Antibody substitutions against a DUF952 domain-containing protein

A lone arginine, set in a loop among aromatic, polar and acidic residues, marks this site on a DUF952 domain-containing protein from Alphaproteobacteria. The binder is an antibody Fv, numbered sequentially along each chain. All structures and outcomes here come from computation, not experiment.

Target: MITKLIYKIFTHEEWKNFQRKNFFFNSLDAESGFVHLSTKKQVEGTIKKYFFDQSILVLVSFKLADLKKNLKWEISRDGNLFPHFYGTLDIKKVYNFKIIRQSL

Starting design: VH: EVQLVESGGGLVQPGGSLRLSCAASGFTFSDYIMNWVRQAPGKGLEWVSYIYWNAAITYYADSVKGRFTISRDNAKNSLYLQMNSLRAEDTAVYYCARRLPRRLPRGRVKVSDYWGQGTLVTVSS VL: DIVMTQSPLSLPVTPGEPASISCRSSQSLLDMDGDNYLDWYLQKPGQSPQLLIYLGSDRASGVPDRFSGSGSGTDFTLKISRVEAEDVGVYYCMQKRDLRTFGQGTRLEIK

This is the structural model for those sequences.
């Protein structure tokens, strides 16, 4: 069975805070009322468009099955479906992570 | 109907403390992020703090960080602001405000916010 | 901190004429869904602030369609197509992309 994954793009500071606190929040997710997630196909484009000014990012994966009860696929203003998680992320459910270093 | 009623304002000397309360009714208080916003006499609006529905997550403006503490009691439908080490520049009307509801399917829900009438805090020698 | 700058700070208007208020942020207010985390408020004389526009362009419940919000990223505009006497007050933009910061306010007055 293929494990389906969903991703959160963290700044370096956000990743350190998540590891320390064992649950994740940031100001944007607080204001929206949901955690902004990405599919595998959406990760590269999202980084290029919204995280281009970060020298270090952490790409963190979660099992889709672990999140799916609170996961909603909602249309962005440009017409694409994005996964929104109506809950808080739990460090214990992290599947894998990858450090991404960017030339600024 | 949604109501937010602030209380606890008054005259206090610099360096003193004051605790503001906001009584909420007409909605499920525990579902909402709550805010304090202040307005000095004759001046513009300044955001002070907000607190998550579960009370575990708080944020503060730099101007009040370390001196003010936001808290809530969901069983009593009440929001609080503990203000310590007060300064003259903290003189303002303090508003309790409910954040917009959690965003569900886009474009389906008409959205309003709600603000209390405010309570005046005067910090003066 | 994200700095919000409004212009003009004072706006005298004849009833029936249009009005336009500009708001600029020091950083982009877009999220990855293309929403602009920018709200507009009106504070009428002697009243608490009330929400007019949220997320850059969406009218709040009960707000007349003569109010419209536009712009994206760092530059935003509130327009009133025909000013009425009850529109008098101070208009604020507020960013909510990273914490919250209000603009200085624009006082709309009848000439």
């Amino acid at each position: 069975m293929i494990t389906k994954l969903i991703y959160k793009i963290f700044t370096h500071e956000e990743w350190k805070n998540f590891q320390r606190k064992n649950f994740f929040f940031n100001s944007l997710d607080a204001e929206s009322g949901f955690v902004h997630l990405s599919t595998k196909k959406q990760v590269e484009g999202t980084i290029k468009k919204y995280f281009f000014d970060q020298s270090i990012l952490v790409l963190v994966s979660f099992k889709l099955a672990d999140l799916k009860k609170n996961l909603k696929w909602e249309i962005s203003r440009d017409g694409n479906l994005f996964p929104h998680f109506y809950g808080t992320l739990d460090i214990k459910k992290v599947y894998n992570f990858k450090i991404i270093r960017q030339s600024l | 109907e949604v109501q937010l009623v602030e209380s606890g304002g008054g005259l206090v000397q610099p360096g003193g403390s004051l605790r503001l309360s906001c009584a909420a009714s007409g909605f499920t208080f525990s579902d909402y992020i709550m805010n304090w916003v202040r307005q000095a006499p004759g001046k513009g609006l300044e955001w002070v703090s907000y607190i998550y529905w579960n009370a575990a997550i708080t944020y503060y403006a730099d101007s009040v960080k370390g001196r003010f503490t936001i808290s809530r009691d969901n069983a009593k439908n009440s929001l609080y602001l503990q203000m310590n080490s007060l300064r003259a520049e903290d003189t303002a009307v303090y508003y309790c405000a409910r954040r917009l509801p959690r965003r569900l399917p886009r474009g389906r829900v008409k959205v309003s916010d709600y603000w209390g009438q405010g309570t005046l805090v005067t910090v003066s020698s | 901190d994200i700095v919000m700058t409004q212009s003009p700070l004072s706006l005298p208007v004849t009833p029936g004429e249009p009005a336009s208020i500009s708001c600029r942020s020091s950083q982009s207010l877009l999220d990855m869904d293309g929403d602009n985390y920018l709200d507009w408020y009106l504070q009428k004389p002697g009243q608490s602030p009330q929400l007019l526009i949220y997320l850059g362009s969406d009218r709040a419940s009960g707000v007349p369609d003569r109010f419209s919000g536009s712009g994206s990223g760092t530059d935003f505009t509130l327009k009133i197509s025909r000013v009425e006497a009850e529109d008098v007050g101070v208009y604020y933009c507020m960013q909510k992309r990273d914490l919250r910061t209000f603009g200085q306010g624009t006082r709309l007055e009848i000439k």

That arginine, target R77, initially forms salt bridges with light D35 and D58. Each round is compared with the baseline, the best design so far.

Problem: What does light M32I do in CDR-L1?

Solution: It is expected to reduce affinity, so the baseline stands. Isoleucine keeps methionine's packing against target H36, T46 and Y50 and adds F82. These contacts do not explain the decline.

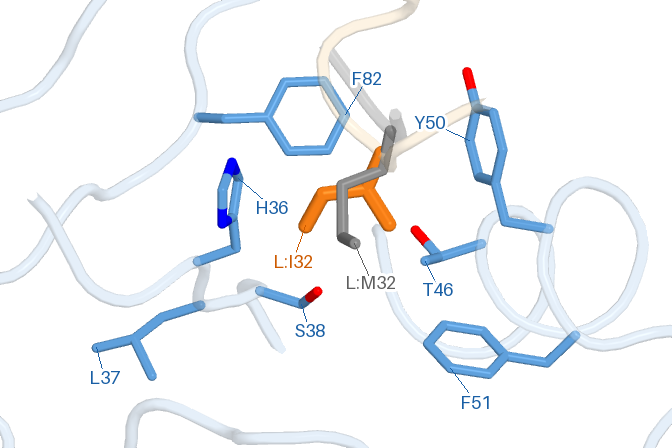
Light M32I near target H36, T46, Y50 and F82, with the old side chain gray, the new orange and the target blue. Dashes in these pictures mark polar contacts in a single prediction; the text follows the consensus of the predictions, so the two can differ.

Problem: How does heavy R103H + light D33E fare?

Solution: Predicted affinity increases, and both carry forward. In CDR-H3, histidine gives up a backbone hydrogen bond to target Y86 but removes a positive charge near R77, plausibly easing repulsion. The longer light E33 keeps the hydrogen bond to target H84 and packs against F82 and H84, leaving S76 and the R77 backbone. Either substitution could be responsible.

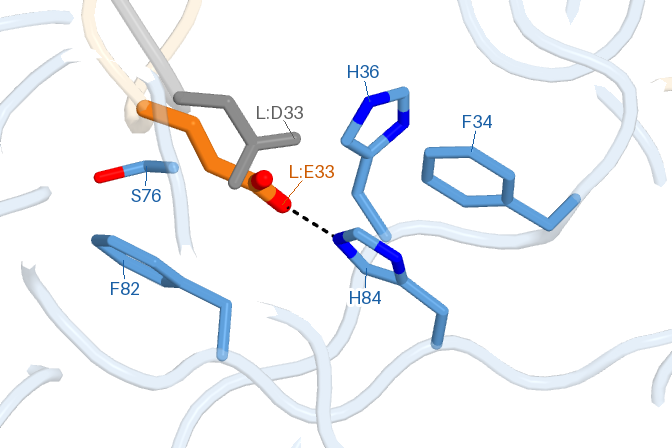
Light D33E beside target S76, F82 and H84.

Problem: What follows from heavy Y52V + light E33V?

Solution: The pair is predicted to destabilize the complex greatly and is dropped. Heavy Y52, in CDR-H2, had rested against target F25 and A30 and hydrogen-bonded to the N26 backbone, while light E33 engaged F82 and H84. Valine is short and cannot make side-chain hydrogen bonds, but no reliable binding arrangement emerges to show what happens.

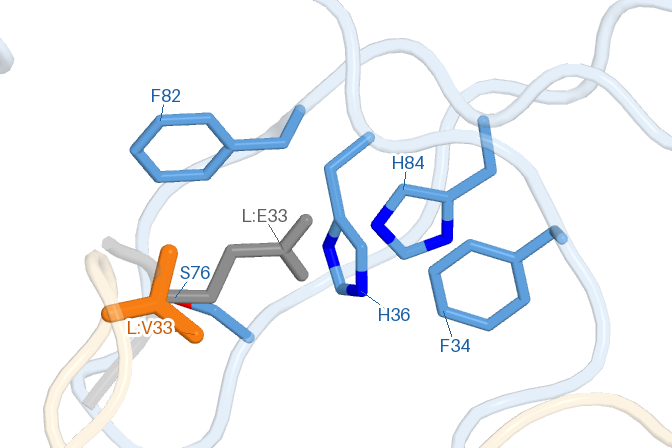
Light E33V with target H36, F82 and H84.

Problem: What about heavy P101R in CDR-H3?

Solution: The predicted effect is positive, and it joins the baseline. Neither residue touches the target consistently. Elsewhere, heavy Y50 and the light L99 backbone gain hydrogen bonds to target S27, and heavy L100 meets S32. Replacing rigid proline may let the loop settle differently.

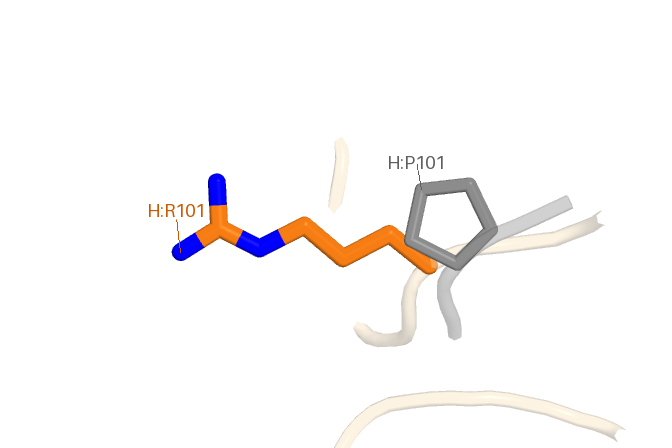
Heavy P101R, with no target residue close enough to draw.

Problem: How does light D31P + light R100H compare?

Solution: Predicted affinity decreases, and neither is kept. Proline stays against target L28 but loses the backbone hydrogen bond to Y50. In CDR-L3, histidine replaces the salt bridge to target E31 with a hydrogen bond, probably a weaker link. Other contacts also shift, leaving the cause uncertain.

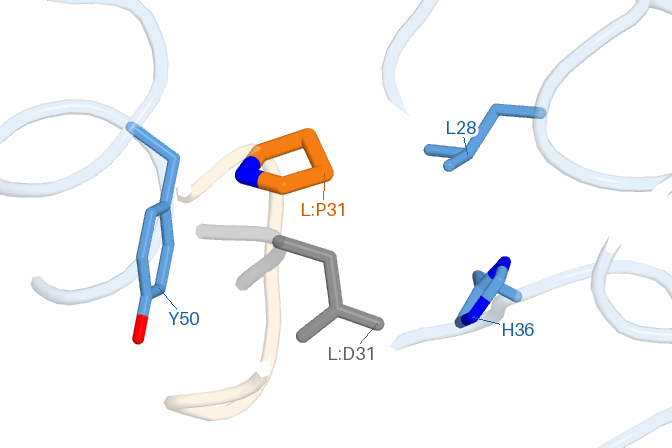
Light D31P near target L28, H36 and Y50.

Problem: What comes of heavy I33T + heavy L104G?

Solution: Predicted affinity is about unchanged, as the baseline stays. In CDR-H1, threonine loses isoleucine's contact with target A30. In CDR-H3, glycine makes a backbone hydrogen bond to target Y86, which leucine only grazed. Gains and losses may cancel.

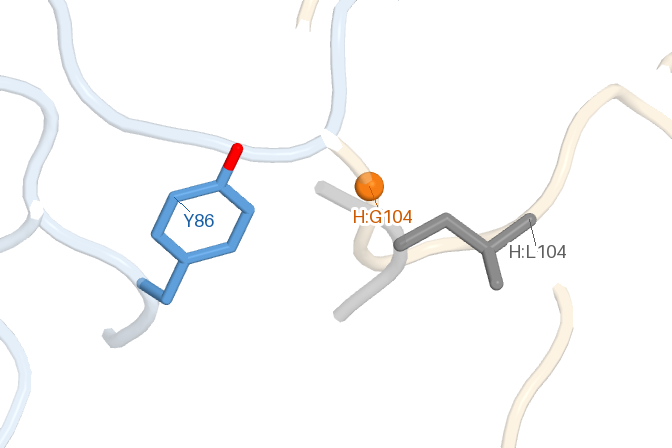
Heavy L104G beside target Y86.

Problem: What does light M32I do on the current baseline?

Solution: It is predicted to destabilize the complex and is set aside. Methionine here reaches target L28, H36, T46, Y50 and F51; isoleucine reaches only Y50 and F82. A flexible, unbranched chain may fit this pocket better, which could also account for the first round.

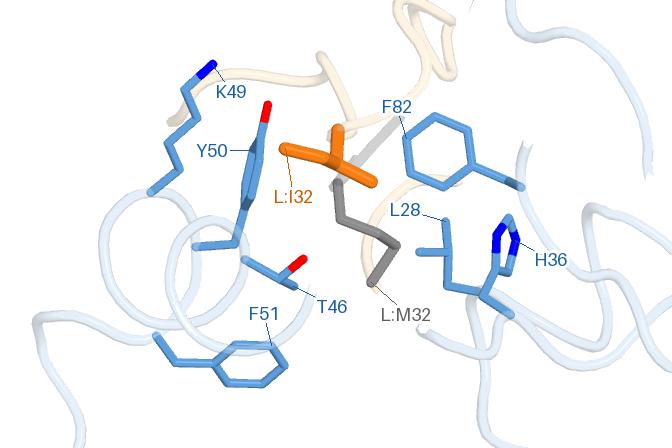
Light M32I among target L28, H36, T46, Y50, F51 and F82.

Problem: How does heavy W53T + heavy I57V fare in CDR-H2?

Solution: The predicted effect is neutral, and neither is adopted. Tryptophan only brushed target G33, and threonine makes no lasting contact. Valine preserves isoleucine's packing against target F23 and F25, so a smaller hydrophobic group seems sufficient.

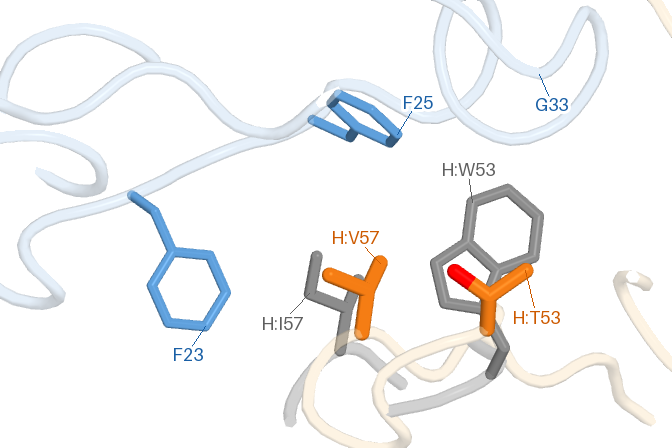
Heavy I57V and W53T with target F23, F25 and G33.

Problem: What results from heavy Y59F + light Y37F?

Solution: The pair is expected to enhance affinity and enters the baseline. Each ring loses a hydroxyl. Heavy F59, in CDR-H2, stays against target N26 and S27, trading F25 and a hydrogen bond to the S27 backbone for contact with A30. Light F37, in CDR-L1, remains against target L28 and E31, while light E33 gains a hydrogen bond to H36. Plain rings may pack more comfortably here, though neither is tested alone.

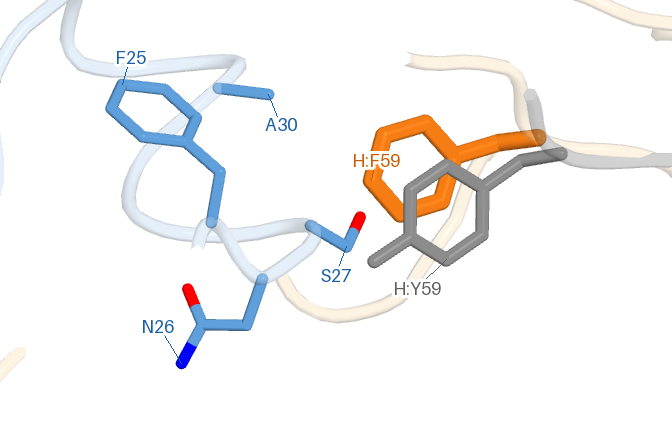
Heavy Y59F near target F25, N26, S27 and A30.

Problem: What about light D31Y + light F37Y?

Solution: The predicted effect is negative, so both are discarded. Light Y31 keeps target L28 and adds packing and a backbone hydrogen bond with Y50. Light Y37 keeps L28 but exchanges target E31 for a hydrogen bond to H36. The binder shifts, and light E33 loses its own bond to H36, suggesting that the new contacts displace useful ones.

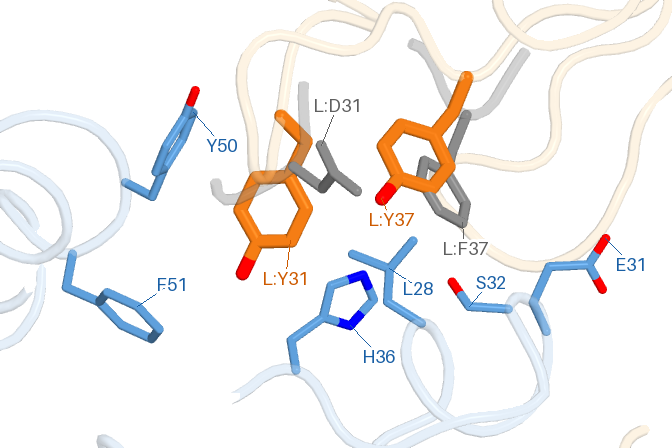
Light D31Y and F37Y with target L28, E31, H36 and Y50.

Problem: How does heavy W53Q + light M32I compare?

Solution: It is expected to reduce affinity, leaving the baseline in place. Glutamine loses tryptophan's faint contact with target G33. Isoleucine keeps target Y50 and gains F82 but abandons L28, H36 and T46. Its earlier results alone make it the likelier cause.

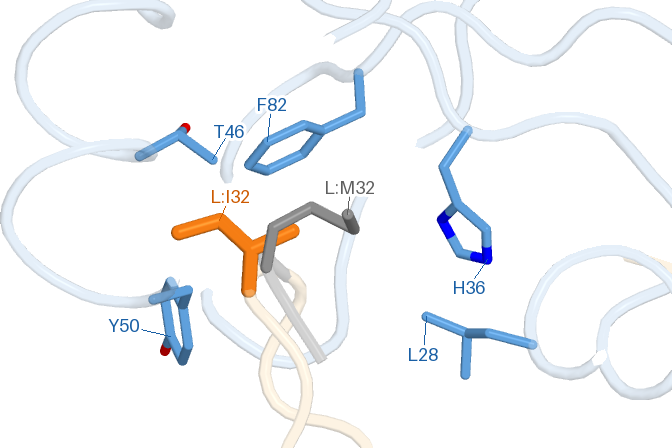
Light M32I near target L28, H36, T46, Y50 and F82.

Problem: What follows from heavy Y50L + heavy W53Q in CDR-H2?

Solution: Predicted affinity decreases sharply, and neither carries forward. Heavy Y50 hydrogen-bonded to the side chain and backbone of target S27 and lay against A30; leucine, lacking the ring and hydroxyl, retains none of this. Glutamine forfeits only a marginal touch on G33, so the tyrosine probably matters more.

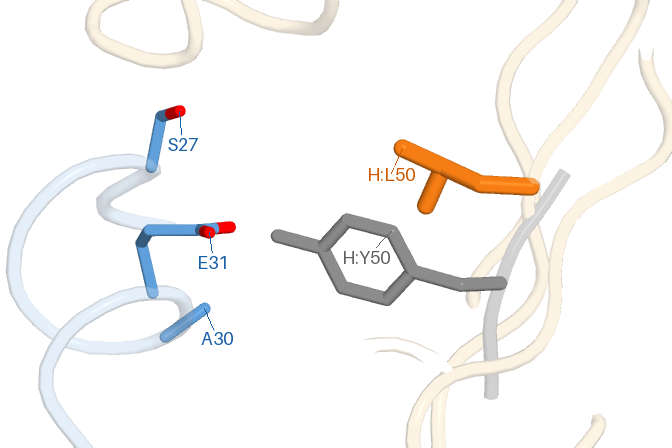
Heavy Y50L beside target S27, A30 and E31.

Problem: What does light R100S do?

Solution: The predicted effect is strongly negative, and arginine stays. Short, uncharged serine loses the salt bridge to target E31. Light K96 forms one instead but apparently cannot compensate.

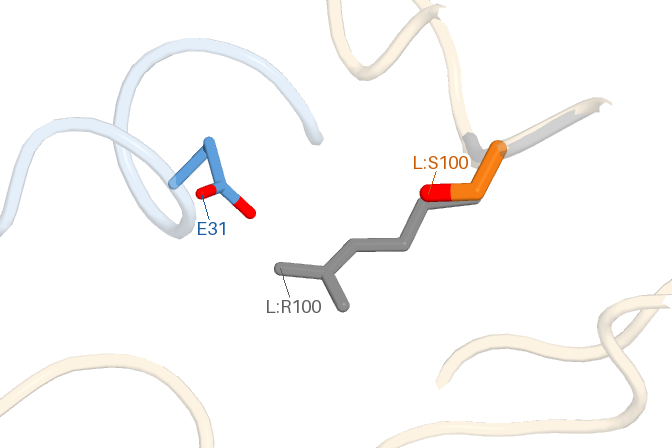
Light R100S with target E31.

Problem: What comes of light E33S + light R100H?

Solution: The pair is expected to reduce affinity greatly and is not kept. Serine leaves target H36, F82 and H84 for S76 and the R77 backbone, much like the original aspartate. Histidine again offers target E31 a hydrogen bond in place of a salt bridge. Both changes may contribute.

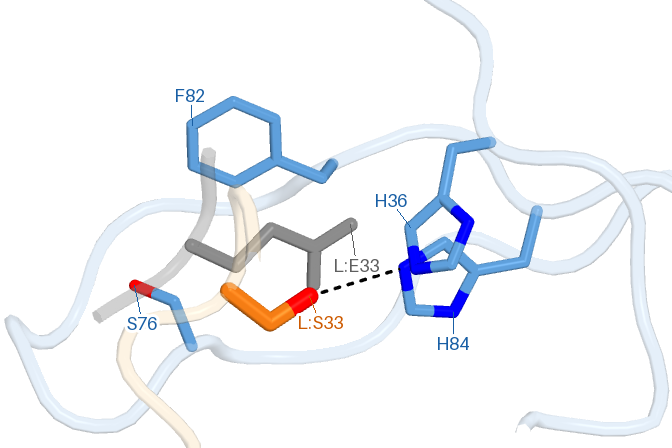
Light E33S among target H36, S76, F82 and H84.

Problem: How does heavy Y52F + light S57N fare?

Solution: Predicted affinity hardly moves, so the baseline remains. Phenylalanine preserves the packing against target F25 and A30, suggesting that the hydroxyl is dispensable. In CDR-L2, asparagine skims target R77 just as serine did.

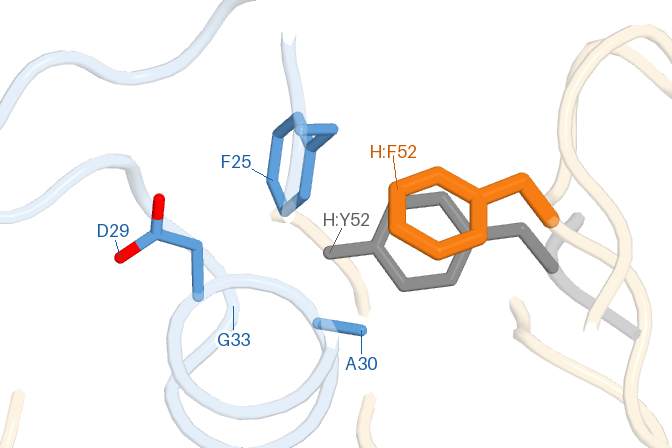
Heavy Y52F near target F25 and A30.

The best design carries heavy Y59F + P101R + R103H and light D33E + Y37F. It has a confidently modelled interface and far higher predicted affinity than the start.

Final design: VH: EVQLVESGGGLVQPGGSLRLSCAASGFTFSDYIMNWVRQAPGKGLEWVSYIYWNAAITFYADSVKGRFTISRDNAKNSLYLQMNSLRAEDTAVYYCARRLRRHLPRGRVKVSDYWGQGTLVTVSS VL: DIVMTQSPLSLPVTPGEPASISCRSSQSLLDMEGDNFLDWYLQKPGQSPQLLIYLGSDRASGVPDRFSGSGSGTDFTLKISRVEAEDVGVYYCMQKRDLRTFGQGTRLEIK

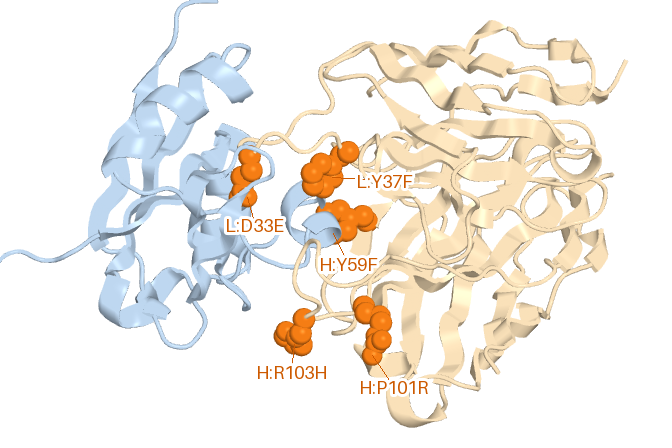
The final complex, with the target pale blue, the binder pale orange and side chains that differ from the start as orange spheres.

What does this target want? The predictions most clearly favor arginine at light 100 to pair with target E31, and flexible methionine at light 32 against L28, H36, T46 and Y50. Arginine in place of proline at heavy 101 also helps, apparently indirectly.

With less certainty, since these were changed in pairs, they favor tyrosine at heavy 50 for target S27, glutamate at light 33 for H36 and H84, an aromatic ring at heavy 52, and phenylalanine at heavy 59 and light 37. Target R77 appears suited by acidic partners, light D35 and D58, though these were never varied. The predictions argue against isoleucine at light 32, replacing light R100, shrinking heavy Y50 or light E33, and possibly placing positive charge beside target R77.